Student: The target is an Asp23/Gls24 family envelope stress response protein from Syntrophomonadaceae, possibly a single domain of it: MHKITDTEIGIIQVSKEVIQTIAGLAAVDCYGLVGMVSQDLQTGISSILGRENVRKGVDVHYTEQGFVIDLYVMMGYGIKIKEVASSVIQKVTYVLRHTAGIPVAAVNVNVKGVKVPGNR

The starting binder is a nanobody: QVQLQESGGGLVQPGGSLRLSCAASGRTSGLLASSWFRQAPGKEREFVATAVVKSGRTFYADSVQGRFTVSRDNAKNTVYLQMNSLKPEDTAVYYCAILISPSDDVWYIYWGQGTQVTVSS

This is the structural model for those sequences.
Amino acid sequence: MHKITDTEIGIIQVSKEVIQTIAGLAAVDCYGLVGMVSQDLQTGISSILGRENVRKGVDVHYTEQGFVIDLYVMMGYGIKIKEVASSVIQKVTYVLRHTAGIPVAAVNVNVKGVKVPGNR
Amino acid sequence: QVQLQESGGGLVQPGGSLRLSCAASGRTSGLLASSWFRQAPGKEREFVATAVVKSGRTFYADSVQGRFTVSRDNAKNTVYLQMNSLKPEDTAVYYCAILISPSDDVWYIYWGQGTQVTVSS
Repeated sequence: MHKITDTEIGIIQVSKEVIQTIAGLAAVDCYGLVGMVSQDLQTGISSILGRENVRKGVDVHYTEQGFVIDLYVMMGYGIKIKEVASSVIQKVTYVLRHTAGIPVAAVNVNVKGVKVPGNR
Repeated sequence: QVQLQESGGGLVQPGGSLRLSCAASGRTSGLLASSWFRQAPGKEREFVATAVVKSGRTFYADSVQGRFTVSRDNAKNTVYLQMNSLKPEDTAVYYCAILISPSDDVWYIYWGQGTQVTVSS
């Protein structure tokens, strides 16, 4: 990675992977999420990501309005998707702004599935 | 590589106003956003406001919405924080921060040394 070059002025170097990780960890702390999922478009298969890989369920784009954060998640059965998504958006926005000073313009929650109870 | 010069802090009575400035110099190409944070004694640093360079879009913490205004002079690479209707709870060290992306996929956050704002009668 990179090193701090000036001890009088604080310098924090932030990679795309760091933003993805911070956002993914903030999201999985929210009640109602099973976890982050991969966005593999070639196979169409969604896999729940372990903690060490939550960044792979996050896509980061910066725009003239600020950063847009796309989250790909699996939600729990019986959860009110809209309320959980709103809570996730608020938490991720707050954490990125307060922890890293990232100018977040939008957080989008893409629900890739819901944990289904066993066969009926 | 980047220098931040904060100014404008001081002592003010409740209800008063102050304008903070933060001038950025040095290697500032790729400057994306300027932000203000504050830290009161015994509390964690908290977000105050951000101005996005390209669009001019602004974001505020709920605690300052409607009282504080962040703006930029892009020609001078200077961000301002106009603080109106000041309250004792606004007493803190105010820090300037800038976000720079000199190349794709890497962002740098530079922090100033801070300027003290004290609101008391």

Where do they meet?

Tutor: Numbering each chain sequentially, the binder's CDR3 pairs backbone to backbone with the target strand around Ile12 and Val14. CDR1 and CDR2 reach the target's Tyr62, Glu64, Gln65 and Pro103, while framework residues cover its helix end at Arg97 and His98. All structures and changes in binding here are predicted, not measured. Each variant is compared with the parent sequence, meaning the best design so far.

Student: Weaker or stronger: the binder with L99D?

Tutor: Far weaker, by prediction. The binder's Leu99, in CDR3, rests against the target's Phe67 and Pro103. With aspartate, no reliable complex emerges, probably because burying a charge against these nonpolar rings is costly.

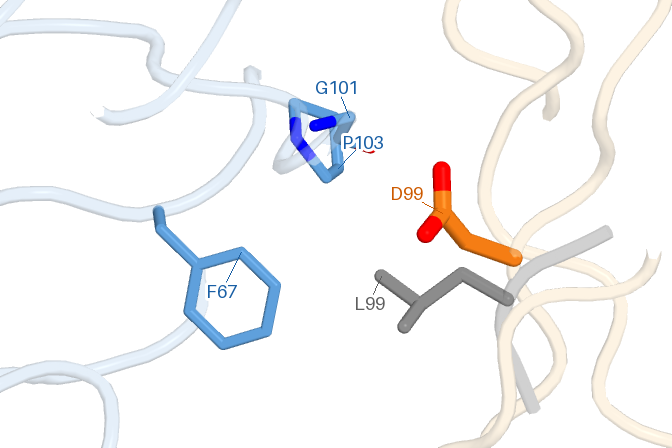
L99D near target Phe67, Gly101 and Pro103, with the old side chain gray, the new one orange and target residues blue. Throughout, dashed lines are the polar contacts of just the one model drawn; only those that persist from model to model count as bonds in the text.

Student: I'm deciding whether to order Y110K. Does it bind better or worse than the parent sequence?

Tutor: Neither; predicted binding is about the same. Tyr110 in CDR3 lies against target Ile11, and lysine keeps that contact while reaching Gly10. Its long carbon chain may stand in for the ring. The parent sequence stays.

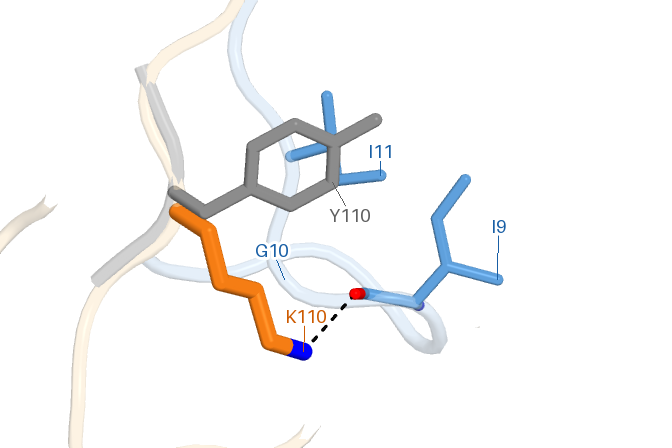
Y110K beside target Ile9, Gly10 and Ile11.

Student: What is the impact of F59E+I109Y on binding strength?

Tutor: Predicted strength is essentially unaffected, so neither is kept. Phe59 in CDR2 covers target Arg97, Val104 and Ala105; glutamate instead forms a salt bridge with Arg97 and a hydrogen bond to the Val104 backbone. In CDR3, Tyr109 preserves the backbone pairing with target Ile12 but trades contact with Val14 and Ala100 for a hydrogen bond to the Gly101 backbone. Gains and losses may cancel.

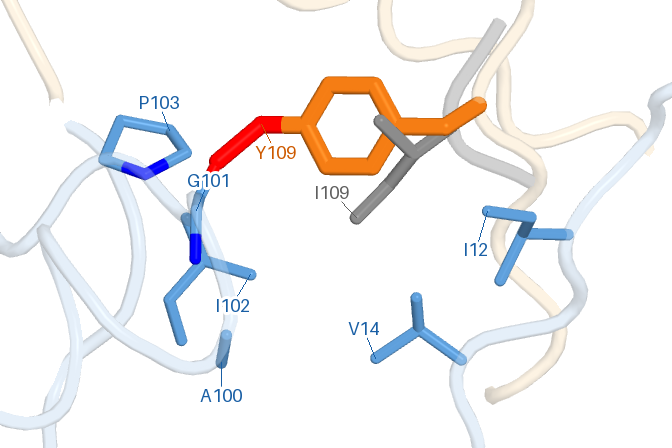
I109Y among target Ile12, Val14 and Ala100 through Pro103.

Student: I only have budget for variants that improve binding. Does T50P+R57G qualify?

Tutor: It doesn't; predicted binding falls steeply, and the binder has no dependable placement. Thr50 only grazes target Pro103, while Arg57 lies along target Gln65 and Ala105. Proline could distort the strand entering CDR2, and glycine removes a contacting side chain. Either could be responsible.

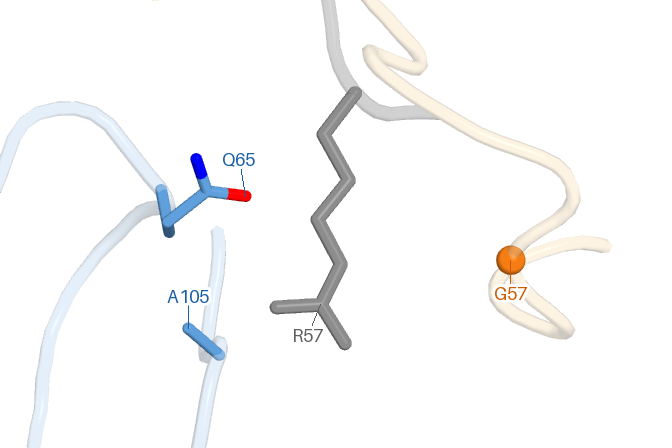
R57G near target Gln65 and Ala105, with the variant laid onto the earlier design's pose.

Student: True or false: K54E+Y108D and the parent sequence bind about equally.

Tutor: False; the variant is predicted to bind better and becomes the parent sequence. In CDR3, Tyr108 leans on target Gln13, whereas aspartate hydrogen-bonds to it and touches Ile11. In CDR2, Glu54 still contacts target Glu64, now bringing like charges together. The new hydrogen bond is the likelier benefit, though the pair cannot be separated.

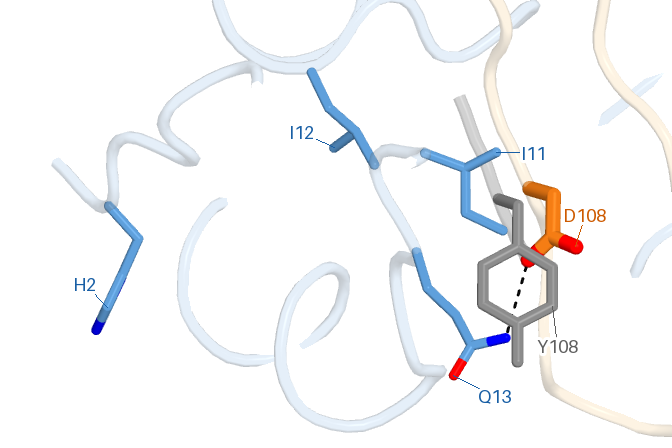
Y108D beside target His2, Ile11, Ile12 and Gln13.

Student: Does F59N make the binder less effective?

Tutor: Yes, it is predicted to be less effective. The binder's Asn59 hydrogen-bonds to target Arg97 but gives up the ring's contacts with Val104 and Ala105. A neutral hydrogen bond apparently cannot repay that lost surface.

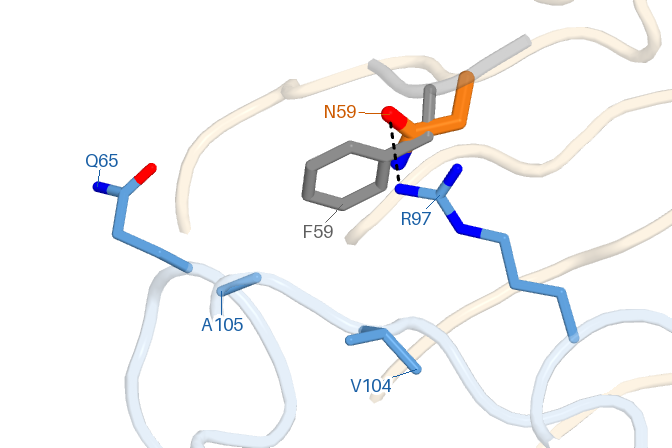
F59N near target Gln65, Arg97, Val104 and Ala105.

Student: Weaker or stronger with I109Y alone?

Tutor: Weaker, in the prediction. Tyrosine again keeps the pairing with target Ile12 and bonds to the Gly101 backbone, but binder Ala33 loses target Pro103, and binder Asp108 loses Ile11. The larger ring may nudge its neighbours away. Glu59 might have compensated earlier, although that parent sequence was different.

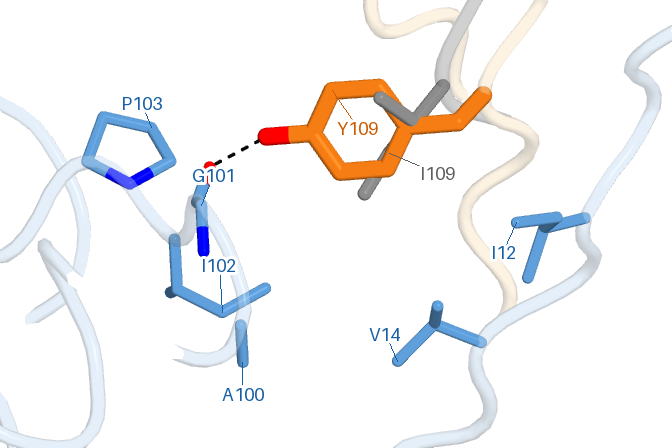
I109Y among target Ile12, Val14 and Ala100 through Pro103.

Student: Should I expect better or worse binding if I order D105G+D108G?

Tutor: Worse; predicted binding drops. In this parent sequence, Asp105 of CDR3 forms a salt bridge with target Lys16, and glycine retains only the backbone hydrogen bond. Gly108 loses the bond to target Gln13. Both losses could matter, as could a floppier loop.

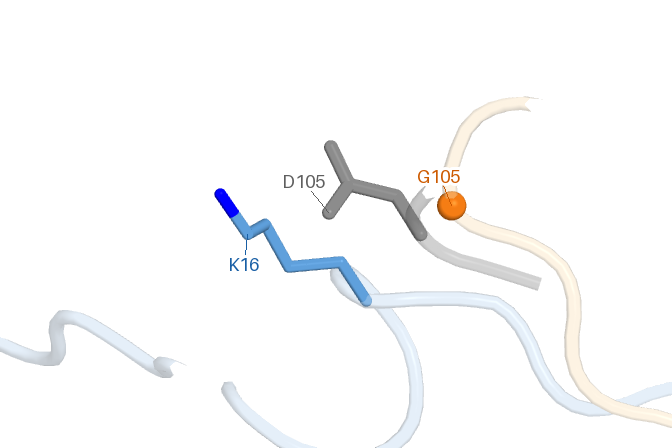
D105G beside target Lys16.

Student: How does W107T affect binding strength?

Tutor: Computed strength decreases. Trp107 in CDR3 spreads across target Ser15, Lys16, Ile19 and Phe67. Threonine maintains the backbone bond to Val14 but loses those contacts, and small gains elsewhere do not compensate. This spot seems to need a large side chain.

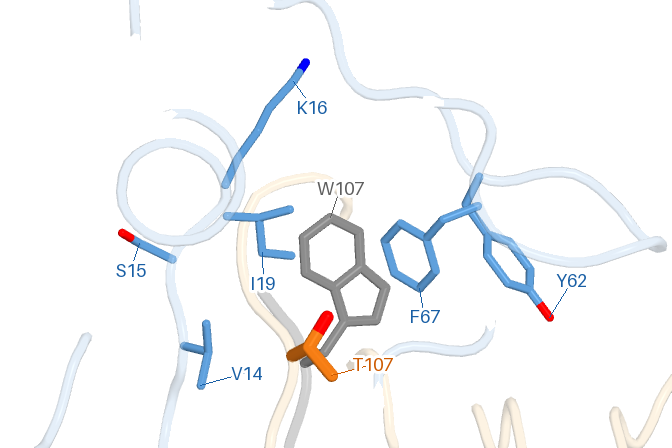
W107T among target Val14, Ser15, Lys16, Ile19, Tyr62 and Phe67.

Student: Does P102A qualify for my budget?

Tutor: It qualifies; predicted binding goes up, and it joins the parent sequence. The binder's Pro102, in CDR3, makes no consistent target contact, and alanine merely brushes target Gln13. Contacts don't explain the gain; perhaps removing proline lets the loop settle more comfortably.

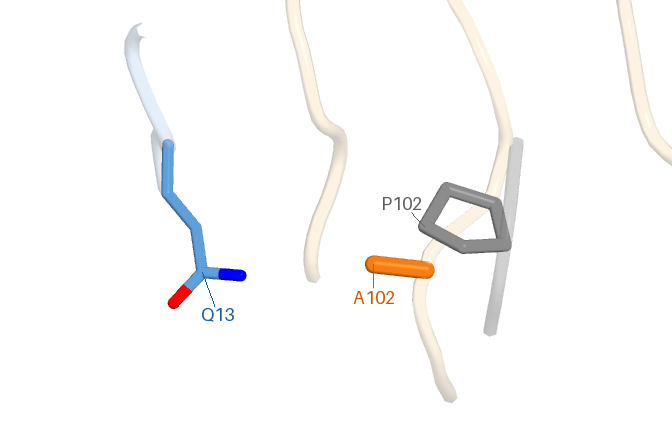
P102A near target Gln13.

Student: Claim: L32E+F59G binds about as well as the parent sequence. True or false?

Tutor: False; it is predicted to bind far worse. Glu32 in CDR1 still touches target Tyr62, as leucine does, but puts a charge beside the ring. Gly59 abandons target Val104 and Ala105 and scarcely reaches Arg97. That echoes F59N, though Glu32 may share the blame.

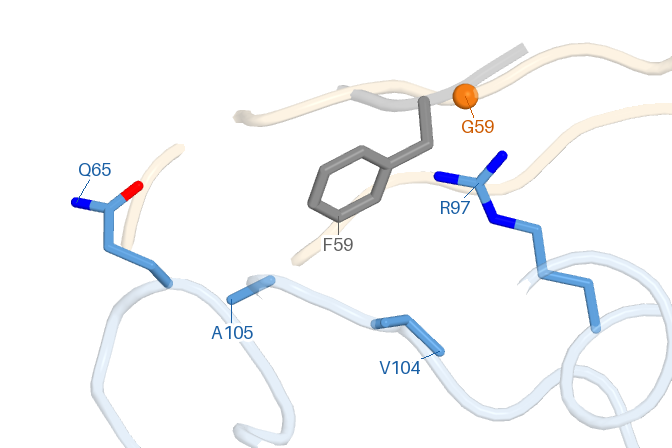
F59G near target Gln65, Arg97, Val104 and Ala105.

Student: Does L32V+T50W render the binder less effective?

Tutor: Yes, according to the prediction. Val32 keeps contact with target Tyr62. Trp50 reaches much further than threonine, touching target Gly101, Ile102 and Pro103 and bonding to the Ile102 backbone. Yet binder Ala33 loses Pro103, and binder Val52 loses Gln65. The added bulk may displace existing contacts, although valine's share is unknown.

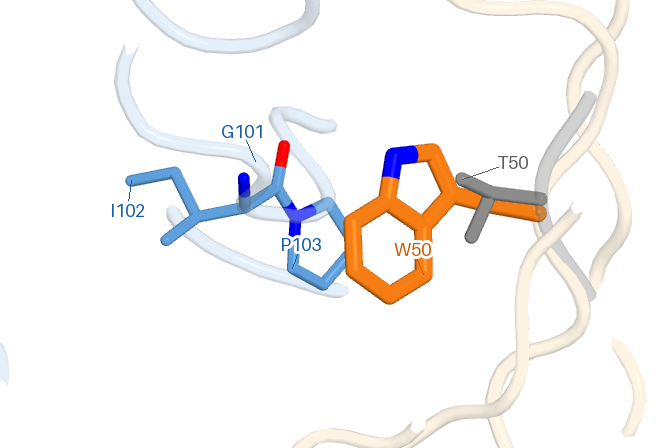
T50W against target Gly101, Ile102 and Pro103.

Student: Weaker or stronger with V52S?

Tutor: Much weaker, as modelled. Val52 in CDR2 sits against target Gln65, while serine only skims Tyr62 and Glu64. Binder Ser55 also loses its packing with Gln65, and Phe59 loses target Val104. Valine's branched, nonpolar shape probably helps seat the whole loop.

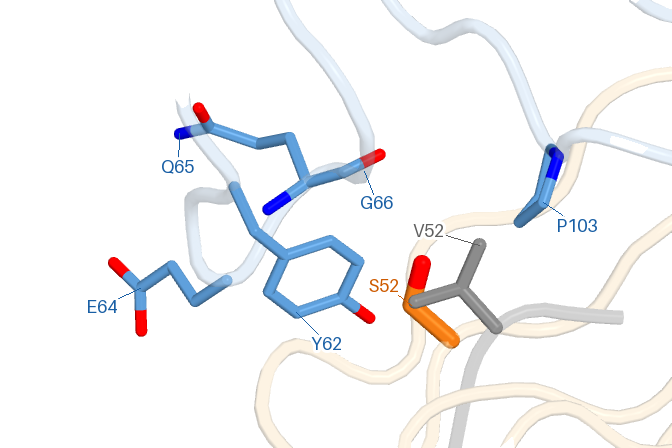
V52S near target Tyr62, Glu64, Gln65, Gly66 and Pro103.

Student: I'm considering ordering A33I. Better or worse?

Tutor: Far worse; predicted binding drops sharply. Ala33 in CDR1 touches target Pro103, and isoleucine adds Tyr62. However, binder Phe59 loses target Arg97 and Val104, and binder Ser55 no longer lies against Gln65. The larger side chain seems to wedge the surfaces apart.

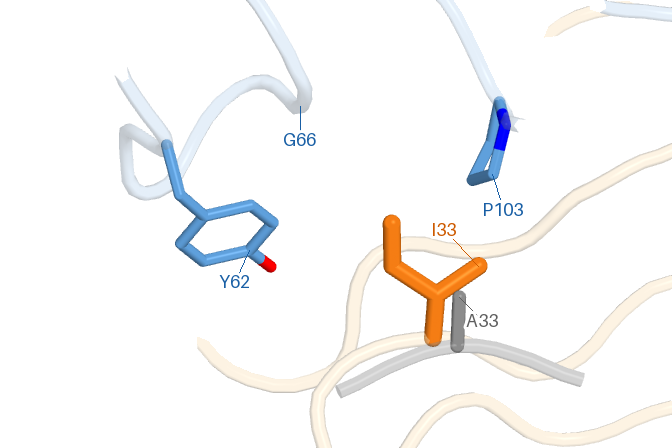
A33I beside target Tyr62, Gly66 and Pro103.

Student: What does D108N do to binding strength?

Tutor: It leaves predicted strength about the same, so Asp108 stays. Asparagine likewise touches target Ile11 and hydrogen-bonds to Gln13, suggesting that shape and hydrogen bonding matter more here than charge.

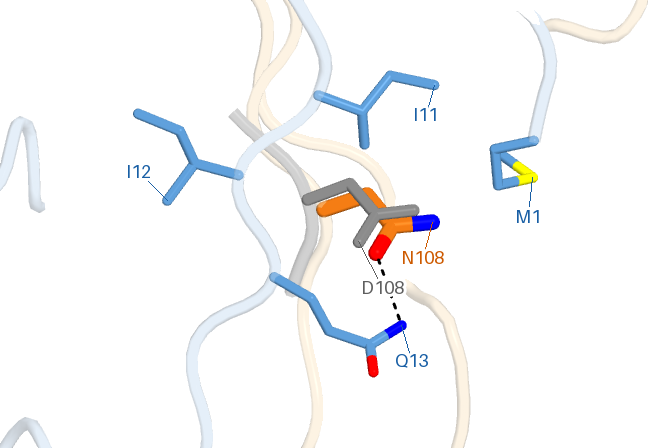
D108N near target Met1, Ile11, Ile12 and Gln13.

Student: Does L32V+D108F earn a place in my budget?

Tutor: It doesn't; predicted binding goes down. Val32 again touches target Tyr62. Phe108 contacts target Ile11 and Gln13 but cannot form the side-chain hydrogen bond, and binder Val52 loses target Gln65. The missing bond is a plausible cause, but both variants containing L32V lose that Gln65 contact, so valine is also suspect.

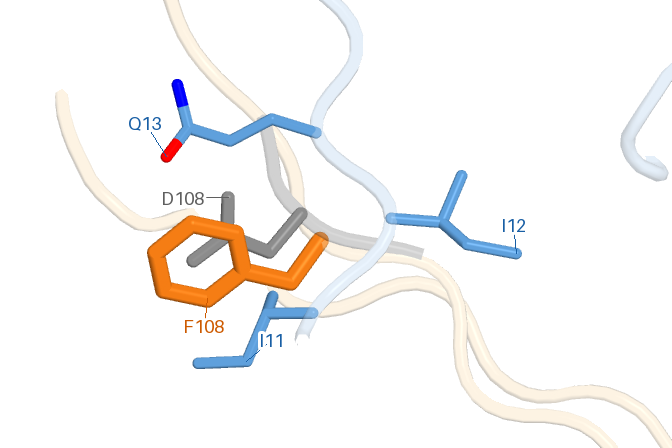
D108F beside target Ile11, Ile12 and Gln13.

Student: True or false: W107N+D108L and the parent sequence bind about equally.

Tutor: False; predicted binding is far worse, with no trustworthy arrangement of the complex. Asparagine removes the broad ring that spans target Val14 to Lys16, Ile19 and Phe67, and leucine's side chain cannot hydrogen-bond to Gln13. Losing both together probably undermines CDR3's hold.

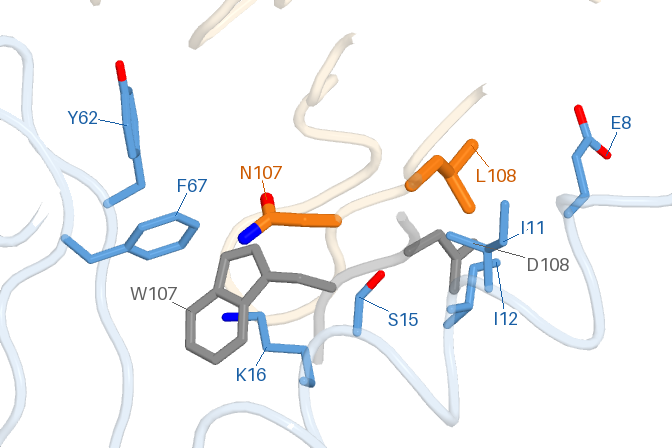
W107N+D108L near target Glu8, Ile11, Ile12, Ser15, Lys16, Tyr62 and Phe67.

Student: Does T50A+S101K make the binder less effective?

Tutor: No, it is predicted to be more effective, and both substitutions are kept. Ala50, like threonine, only grazes target Pro103. Neither serine nor lysine at binder position 101, in CDR3, holds a lasting target contact. Binder Trp107 regains contact with target Tyr62, hinting at a subtle repositioning, but the contacts cannot say which substitution helps.

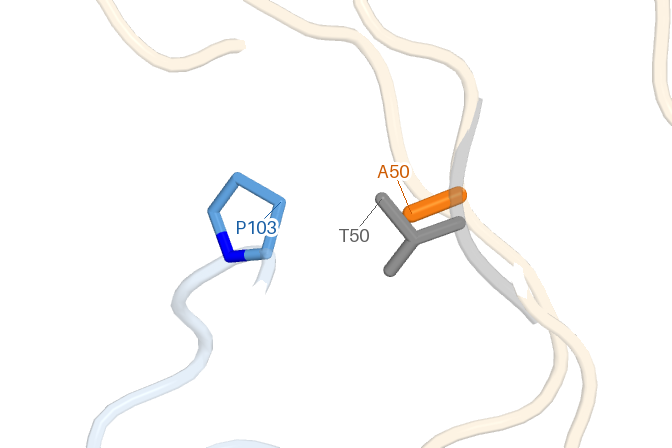
T50A near target Pro103.

Student: Which design comes out best overall?

Tutor: That one, carrying T50A+K54E+S101K+P102A+Y108D. It has a confidently modelled interface and is predicted to bind far better than the start: QVQLQESGGGLVQPGGSLRLSCAASGRTSGLLASSWFRQAPGKEREFVAAAVVESGRTFYADSVQGRFTVSRDNAKNTVYLQMNSLKPEDTAVYYCAILIKASDDVWDIYWGQGTQVTVSS

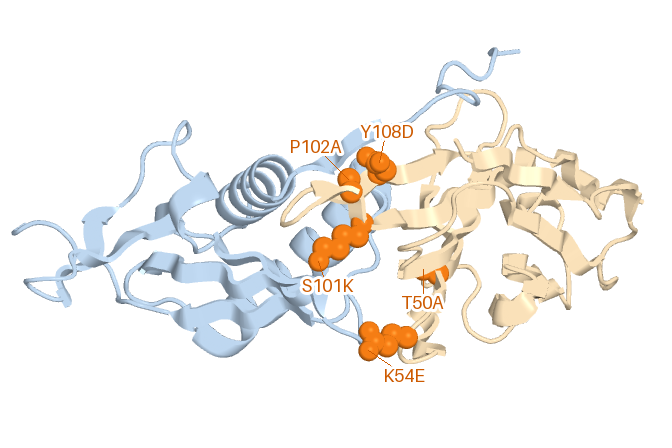
The final complex, with the target pale blue, the binder pale orange and side chains that differ from the start as orange spheres.

Student: So what does this target want from a binder?

Tutor: The predictions favor a CDR3 that pairs with the target backbone at Ile12, Val14 and Lys16. Along it, they favor a large aromatic at binder position 107, isoleucine over tyrosine at 109, and a short hydrogen-bonding residue, aspartate or asparagine, at 108 facing target Gln13. Asp105 near target Lys16 looks worth keeping, while binder position 110 accepts tyrosine or lysine.

Around the target's Phe67, Pro103 and Gln65, they favor closely fitting nonpolar residues: the binder's Leu99, Ala33 and Val52. Binder Phe59 suits target Arg97, Val104 and Ala105, with glutamate a possible alternative seen only in combination. Alanine is preferred to proline at binder position 102, despite little direct contact.

They argue against a negative charge at binder position 99, serine at 52, shrinking 107, and extra bulk at 33 and probably 50. A substitution that adds contacts can still lower predicted binding when its neighbours lose theirs.